# Mutating an antibody Fv against an E. coli transposase family protein

The target is a transposase family protein from Escherichia coli, possibly a single domain of it.

Target sequence: MELKKLMEHISIIPDYRQAWKVEHKLSDILLLTICAVISGAEGWEDIEDLGETHLNFLKQYGDFENGIPVHDTIARVVAGAYTLL

Starting Fv: VH: QVQLQQPGAELVMPGASVKLSCKASGYTFTKYYLHWVKQRPGEGLEWIGEIMPLFDLTNDNQKFKGKATLTVDKSSSTAYMQLSSLTSEDSAVYYCARETDRRQRPAGIAYWGQGTSVTVSS VL: DIQMTQSPSSLSASLGGKVTITCKASQDIRKYLAWYQHKPGKGPRLLIHYGSNLQPGIPSRFSGSGSGRDYSFSISNLEPVDIATYYCLQLIGYYTFGAGTKLELK

In silico complex, binder last:
């Protein structure tokens, strides 16, 4: 599996949020979430923890200059994206 | 039961390369990051880097760029670290290690191999 | 990059006593810090994760505390099996060990 191909599929998902208000793109939050879930994460706090402990890995594929979003943000953004599907 | 099997020792010539192995068992190899750690005689532990086996992608300590290359073979559940252009500074024990179970938040490093002692002769 | 300053580099203490080891990070690491025991010929042993959480099977005489940049690790009721080198490890983004603390018994 190539991460680059995964990112191509993720990047076509439109971001429903106002762009000027967000610190993390939808595609970056989905990258974090998918990597964590594949690694066995079982909740939003676990996803945040995986992001923090693997930040430099994630920076190779997404924009995390503002660090990792907190778990509440991850939960809200992913839930919002799910309802659009 | 999580196990990481490493050869006990490698004797190598200066200027050569060596490829150290770490055979994993007792868990789903692609789900967990693997780490490599160096310890020279009489010195502390030093993190070399990590690899995500599913994507075969690494995050390495800059100090080891050009020295250490991390790879995996998913079909055999084996991680490798190649050390190039060996010098006496590379004589050390090298550990592979797996991160903690996902239930133990946040992740850390919990399962360690016994280490491979690399000796770069003369 | 985050540097870890571990103190002291070595300790001598009596059986039954208590020792404390500290690690200071160059920036806030929000408790993403673990403590390890390392004996020659064996892989390191995880004792404490997330600053204070005792690993299963580790005796309660081991403890960890701290927040922000400042973290402490203590062993009470010292036993001969505690002779080892102890390391902190910070876990944000990449991994940085402290320089280690050699524990010897008087």
């Amino acid at each position: 599996m190539e991460l680059k191909k995964l990112m191509e599929h993720i990047s076509i998902i439109p971001d429903y949020r106002q762009a000027w208000k967000v610190e993390h793109k939808l595609s970056d939050i989905l990258l974090l979430t998918i990597c964590a879930v594949i690694s066995g994460a079982e909740g939003w706090e676990d996803i945040e923890d995986l992001g923090e402990t693997h930040l430099n890995f994630l920076k190779q594929y997404g924009d995390f200059e503002n660090g990792i979003p907190v778990h509440d943000t991850i939960a809200r953004v992913v839930a919002g994206a799910y309802t659009l599907l | 039961q999580v196990q990481l099997q490493q050869p006990g020792a490698e004797l190598v010539m200066p200027g050569a390369s060596v490829k150290l192995s770490c055979k994993a068992s007792g868990y789903t190899f692609t789900k967990y990051y693997l780490h490599w750690v160096k310890q020279r005689p009489g010195e502390g532990l030093e993190w070399i880097g990590e690899i995500m086996p599913l994507f075969d992608l690494t995050n390495d300590n800059q100090k080891f760029k050009g020295k250490a290359t991390l790879t995996v073979d998913k079909s055999s559940s084996t991680a490798y670290m190649q050390l190039s252009s060996l010098t006496s500074e590379d004589s050390a024990v090298y550990y592979c290690a797996r991160e903690t179970d996902r239930r133990q938040r946040p992740a850390g490093i919990a399962y360690w191999g016994q280490g491979t002692s690399v000796t770069v002769s003369s | 990059d985050i540097q870890m300053t571990q103190s002291p580099s070595s300790l001598s203490a009596s059986l039954g006593g208590k020792v404390t080891i500290t690690c200071k990070a160059s920036q806030d690491i929000r408790k993403y810090l673990a403590w390890y025991q390392h004996k020659p010929g064996k892989g390191p042993r995880l004792l404490i994760h997330y600053g204070s959480n005792l690993q299963p099977g580790i005796p309660s005489r081991f403890s960890g505390s701290g927040s922000g940049r400042d973290y402490s690790f203590s062993i009470s009721n010292l036993e001969p099996v505690d002779i080892a080198t102890y390391y902190c490890l910070q876990l944000i983004g990449y991994y940085t060990f402290g320089a280690g603390t050699k524990l010897e018994l008087k």

All structures and binding outcomes here are computed predictions, and none has been measured.

## The light CDR3 and heavy CDR2

Round 1 makes light L91Y in CDR3, with each chain numbered sequentially. The leucine only grazes target E52 and T53. Predicted affinity is about the same, so the starting design remains the template, the design on which the next mutation is made. The tyrosine rests against target T53, and a few contacts come and go elsewhere. There seems to be room for a ring here, but little reward for it.

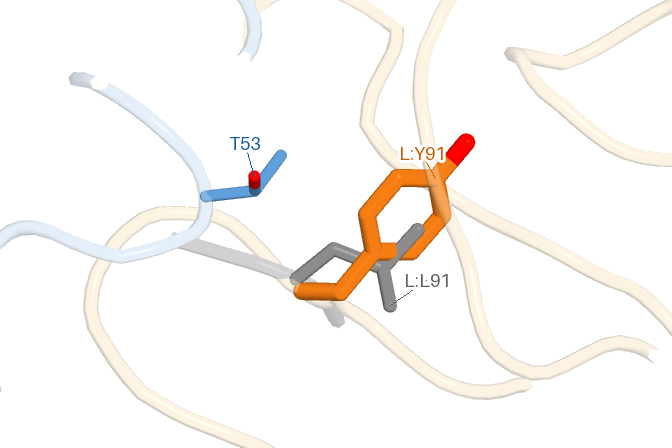
Light L91Y beside target T53, with the old side chain in gray, the new one in orange and the target in blue. In every panel, a dashed line is a polar contact in that particular model; only those that persist from model to model count as bonds in the text.

Round 2 makes heavy F55W in CDR2, where the phenylalanine lies against target M1, E2 and L3. The mutation is expected to enhance affinity and enters the template. Tryptophan keeps those contacts and also reaches target I38, so the larger ring probably covers more of this mostly nonpolar patch. Farther away, heavy R103 gains a salt bridge to target E42 while heavy R105 loses one to target E45.

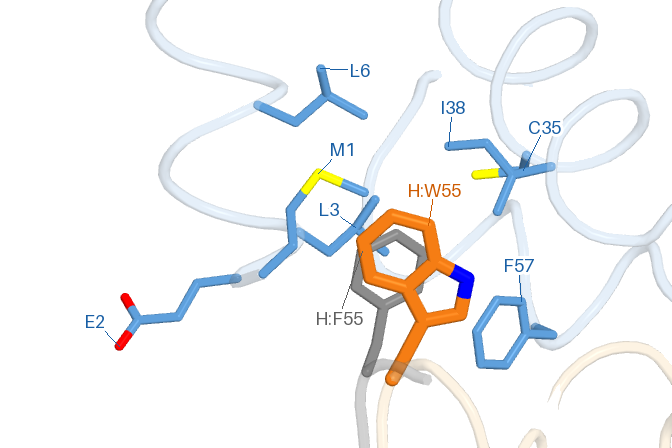
Heavy F55W with target M1, E2, L3, C35 and I38 among the surrounding residues.

Round 3 makes light L91D, again replacing the leucine that skims target E52 and T53. Predicted affinity is much lower, and the leucine stays. The complex cannot be modelled with confidence, so there are no new contacts to inspect. Since tyrosine is tolerated, the likely trouble is charge: a carboxylate is costly to strip of water and would sit near the acidic target E52.

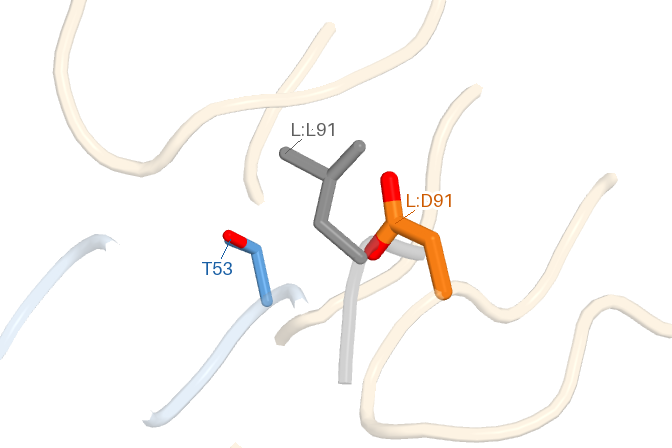
Light L91D beside target T53.

Round 4 makes light Y95L, at a CDR3 tyrosine that hydrogen-bonds to the backbone of target T53. The predicted effect is neutral, and the template keeps its tyrosine. Leucine cannot make that bond and only brushes target T53. The bond apparently adds little, perhaps because water serves both partners about as well.

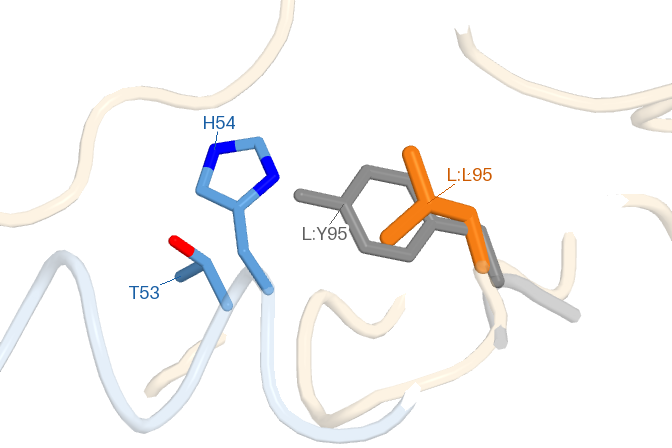
Light Y95L with target T53 and H54.

Round 5 makes heavy E50S in CDR2, where the glutamate hydrogen-bonds to target H54. Predicted affinity is higher, and the serine is carried forward. It makes only a glancing contact with target F57, but its neighbours engage further: heavy E99 lies against target H54, heavy N59 hydrogen-bonds to target N56, and heavy W55 reaches target C35. The salt bridge from heavy R103 disappears. Heavy E99 already hydrogen-bonds to the same histidine, so a second carboxylate there may have cost more to bury than it returned.

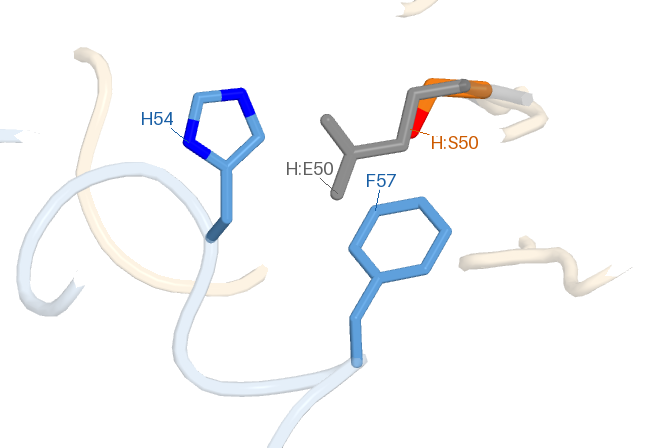
Heavy E50S with target H54 and F57.

Round 6 makes light I92T in CDR3, at an isoleucine that scarcely reaches target E52. The predicted effect is positive, and threonine joins the template. Its contact with target E52 is just as marginal. The new interactions are on the other chain, where the heavy K31 backbone and heavy R102 each gain a hydrogen bond to target S39. A smaller, polar residue may suit this spot, but the local contacts do not explain the gain.

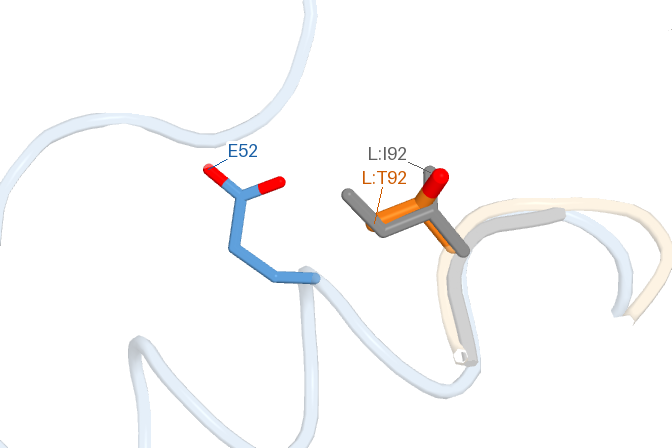
Light I92T beside target E52.

## Across the heavy-chain loops

Round 7 makes heavy Y33I in CDR1, where the tyrosine sits against target H54 and F57. This is expected to reduce affinity, so the template is unchanged. Isoleucine touches the same pair, but heavy E99 no longer lies closely against target H54, and the two recently gained bonds to target S39 are lost. A branched aliphatic group probably fits these two target rings less well than a flat aromatic one.

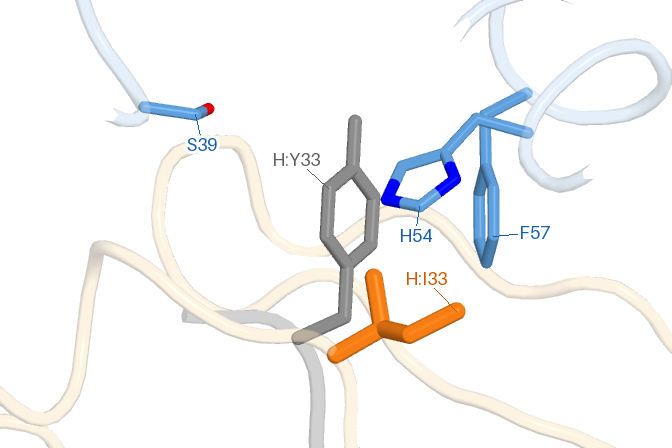
Heavy Y33I with target S39, H54 and F57.

Round 8 makes heavy Q104A in CDR3, trimming a glutamine in faint contact with target D46. Predicted affinity hardly moves, and the mutation is not kept. Alanine is similarly peripheral, suggesting that this side chain does little. Heavy R102 also loses its hydrogen bonds to target S39 at no evident cost, which argues against giving them much weight.

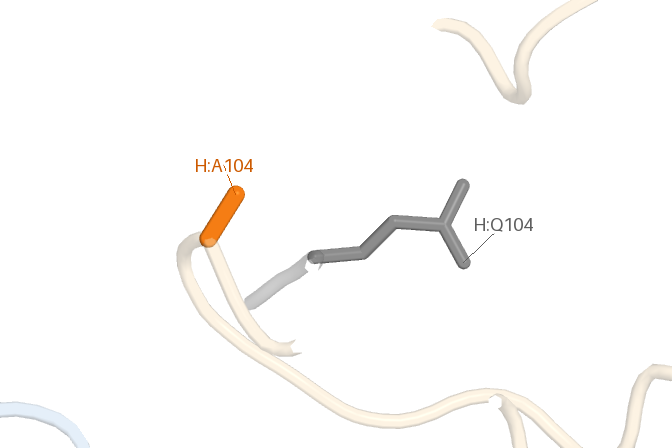
Heavy Q104A, with no target residue near enough to be drawn.

Round 9 makes heavy L57E in CDR2. The leucine nestles against target F57 and Y61. The predicted effect is strongly negative, and leucine is retained. Glutamate still meets both rings and even hydrogen-bonds to target Y61, while heavy N59 loses contact with target F57. Most likely the new bond cannot repay the cost of putting a charge on an aromatic surface that leucine covers cheaply.

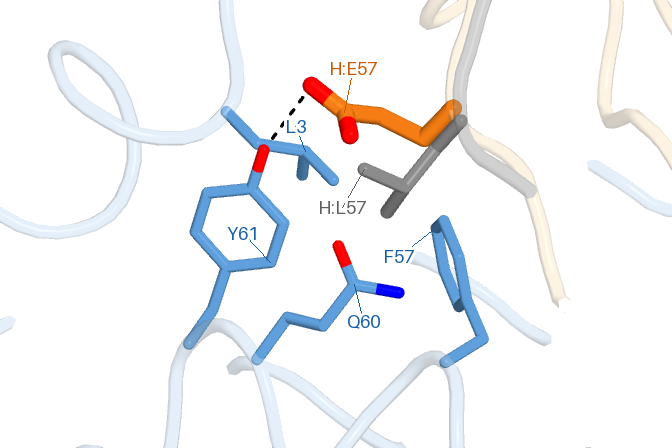
Heavy L57E with target L3, F57, Q60 and Y61.

Round 10 makes heavy Y33E, returning to the tyrosine on target H54 and F57. Predicted affinity is lower, and the tyrosine stays. Glutamate contacts both residues and adds a hydrogen bond to target H54, yet the same neighbouring contacts vanish as with isoleucine. Two quite different replacements fall short, which points to the shape and area of the ring as the useful features.

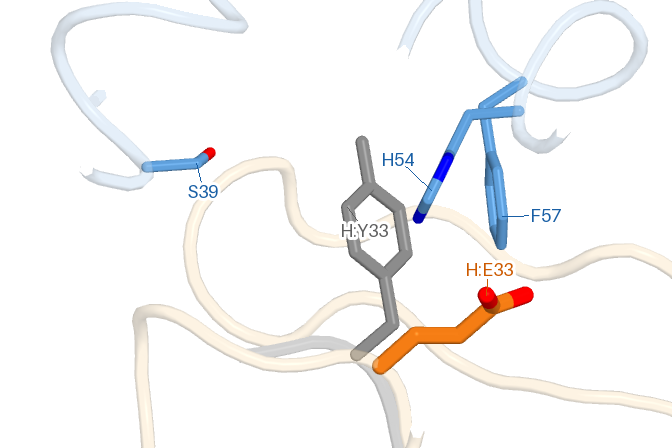
Heavy Y33E with target S39, H54 and F57.

Round 11 makes heavy L54Q in CDR2, at a leucine just within reach of target I38. No real change in affinity is predicted, and the template stands. Glutamine sits more fully against target I38, with the other contacts undisturbed. This looks like a rim position that accepts either a nonpolar or a neutral polar residue.

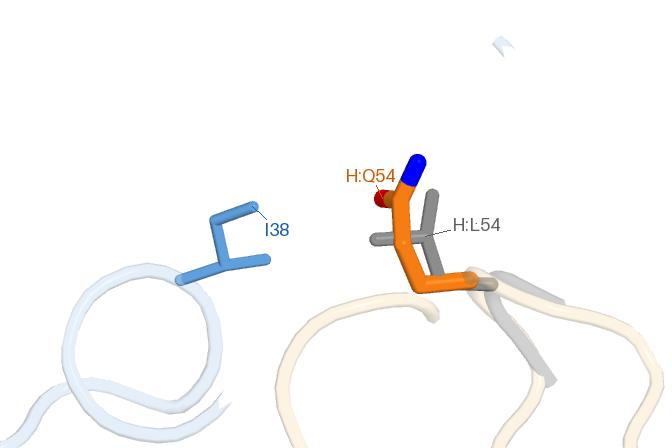
Heavy L54Q beside target I38.

## The acidic face around target D49 and E52

Round 12 makes light Y32Q in CDR1. The tyrosine hydrogen-bonds to target D49 and lies across target D49, E52 and T53. The mutation is expected to reduce affinity sharply and is dropped. No reliable bound arrangement emerges, so the reason must be inferred from what is removed. Glutamine can donate a hydrogen bond, but it has no broad, rigid ring to lay along the helix.

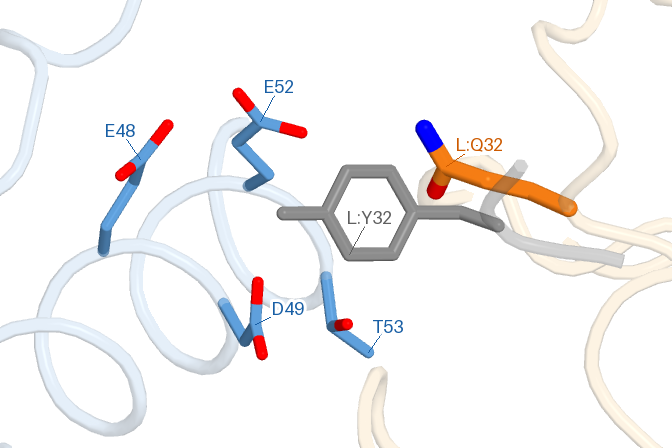
Light Y32Q with target E48, D49, E52 and T53.

Round 13 makes light Y32R, replacing the same tyrosine over target D49, E52 and T53. Predicted affinity is far lower, and the template keeps tyrosine. Arginine forms a salt bridge with target D49 and touches target E52, but leaves target T53. Light R30 adds a salt bridge to target E48, while several heavy-chain contacts are lost. Taken with the glutamine result, this suggests that neither hydrogen bonding nor complementary charge replaces the fit of the tyrosine.

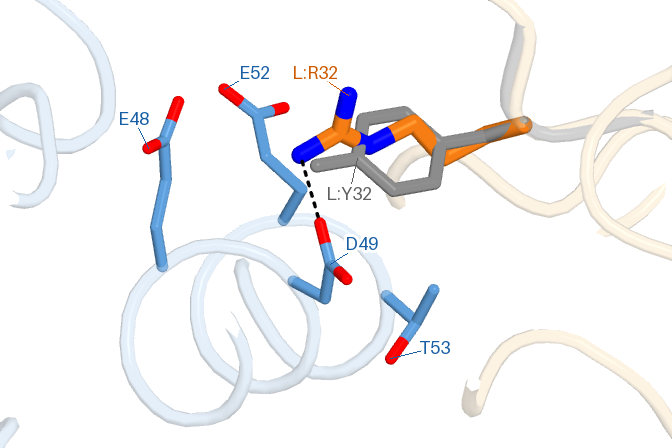
Light Y32R with target E48, D49, E52 and T53.

Round 14 makes light R30G in CDR1, where the arginine forms a salt bridge with target E52. The predicted effect is negligible, and the arginine remains. Glycine has no persistent contact with the target. The ion pair is probably exposed enough that water screens it, and its small benefit may be offset by the cost of holding a long side chain still.

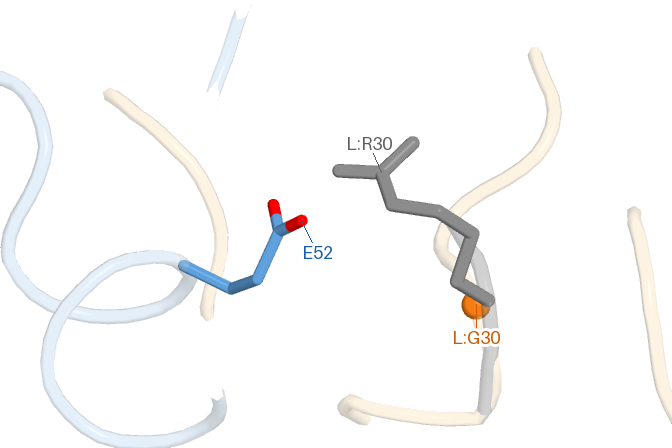
Light R30G beside target E52.

Round 15 makes heavy R105F in CDR3, at an arginine that lies against target D49 and pairs with its charge. Predicted affinity is essentially level, so the template is kept. Phenylalanine settles instead on target G40, A41 and D46, possibly trading the salt bridge for packing of similar worth. The two bonds to target S39 gained in round 6 also go, further suggesting that they are dispensable.

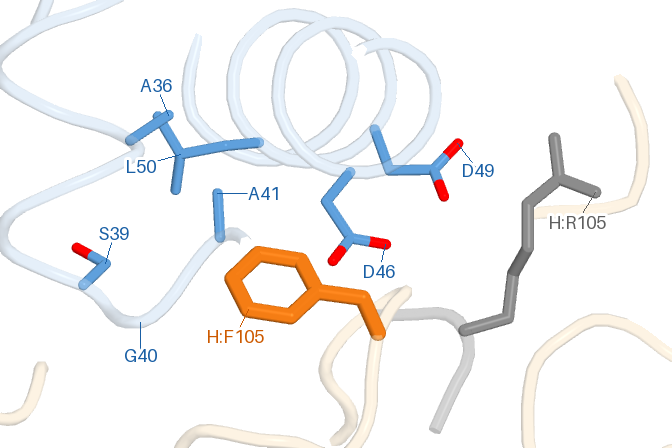
Heavy R105F with target G40, A41, D46 and D49 among the surrounding residues.

## The interface as a whole

The best design carries heavy F55W, heavy E50S and light I92T. Its predicted affinity is much higher than that of the starting Fv, although the modelled interface is only moderately certain.

Final Fv: VH: QVQLQQPGAELVMPGASVKLSCKASGYTFTKYYLHWVKQRPGEGLEWIGSIMPLWDLTNDNQKFKGKATLTVDKSSSTAYMQLSSLTSEDSAVYYCARETDRRQRPAGIAYWGQGTSVTVSS VL: DIQMTQSPSSLSASLGGKVTITCKASQDIRKYLAWYQHKPGKGPRLLIHYGSNLQPGIPSRFSGSGSGRDYSFSISNLEPVDIATYYCLQLTGYYTFGAGTKLELK

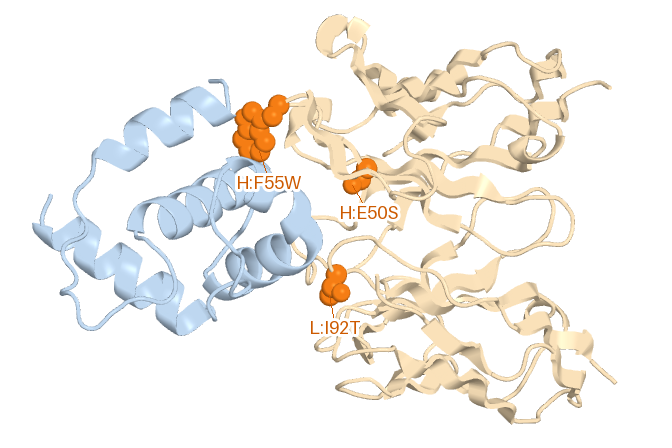
The final complex, with the target in pale blue, the Fv in pale orange and the side chains of heavy S50, heavy W55 and light T92 as orange spheres.

The predictions favor a binder built around well-fitted aromatic and nonpolar side chains. On the heavy chain, that means a large ring at 55 over target L3, C35 and I38, a hydrophobic residue such as leucine at 57 against target F57 and Y61, and tyrosine at 33 against target H54 and F57. On the light chain, it means tyrosine at 32, lying along target D49, E52 and T53 and hydrogen-bonding to the aspartate. Small, neutral polar residues are preferred to the originals at heavy 50 and light 92, though each rests on a single substitution.

Heavy 54, 104 and 105 and light 30 and 95 each tolerate the one replacement tried, and light 91 accepts leucine or tyrosine. The predictions argue against acidic residues at light 91, heavy 33 and heavy 57, and against giving up a fitted ring or leucine for an extra hydrogen bond or salt bridge, even on the acidic face of the target.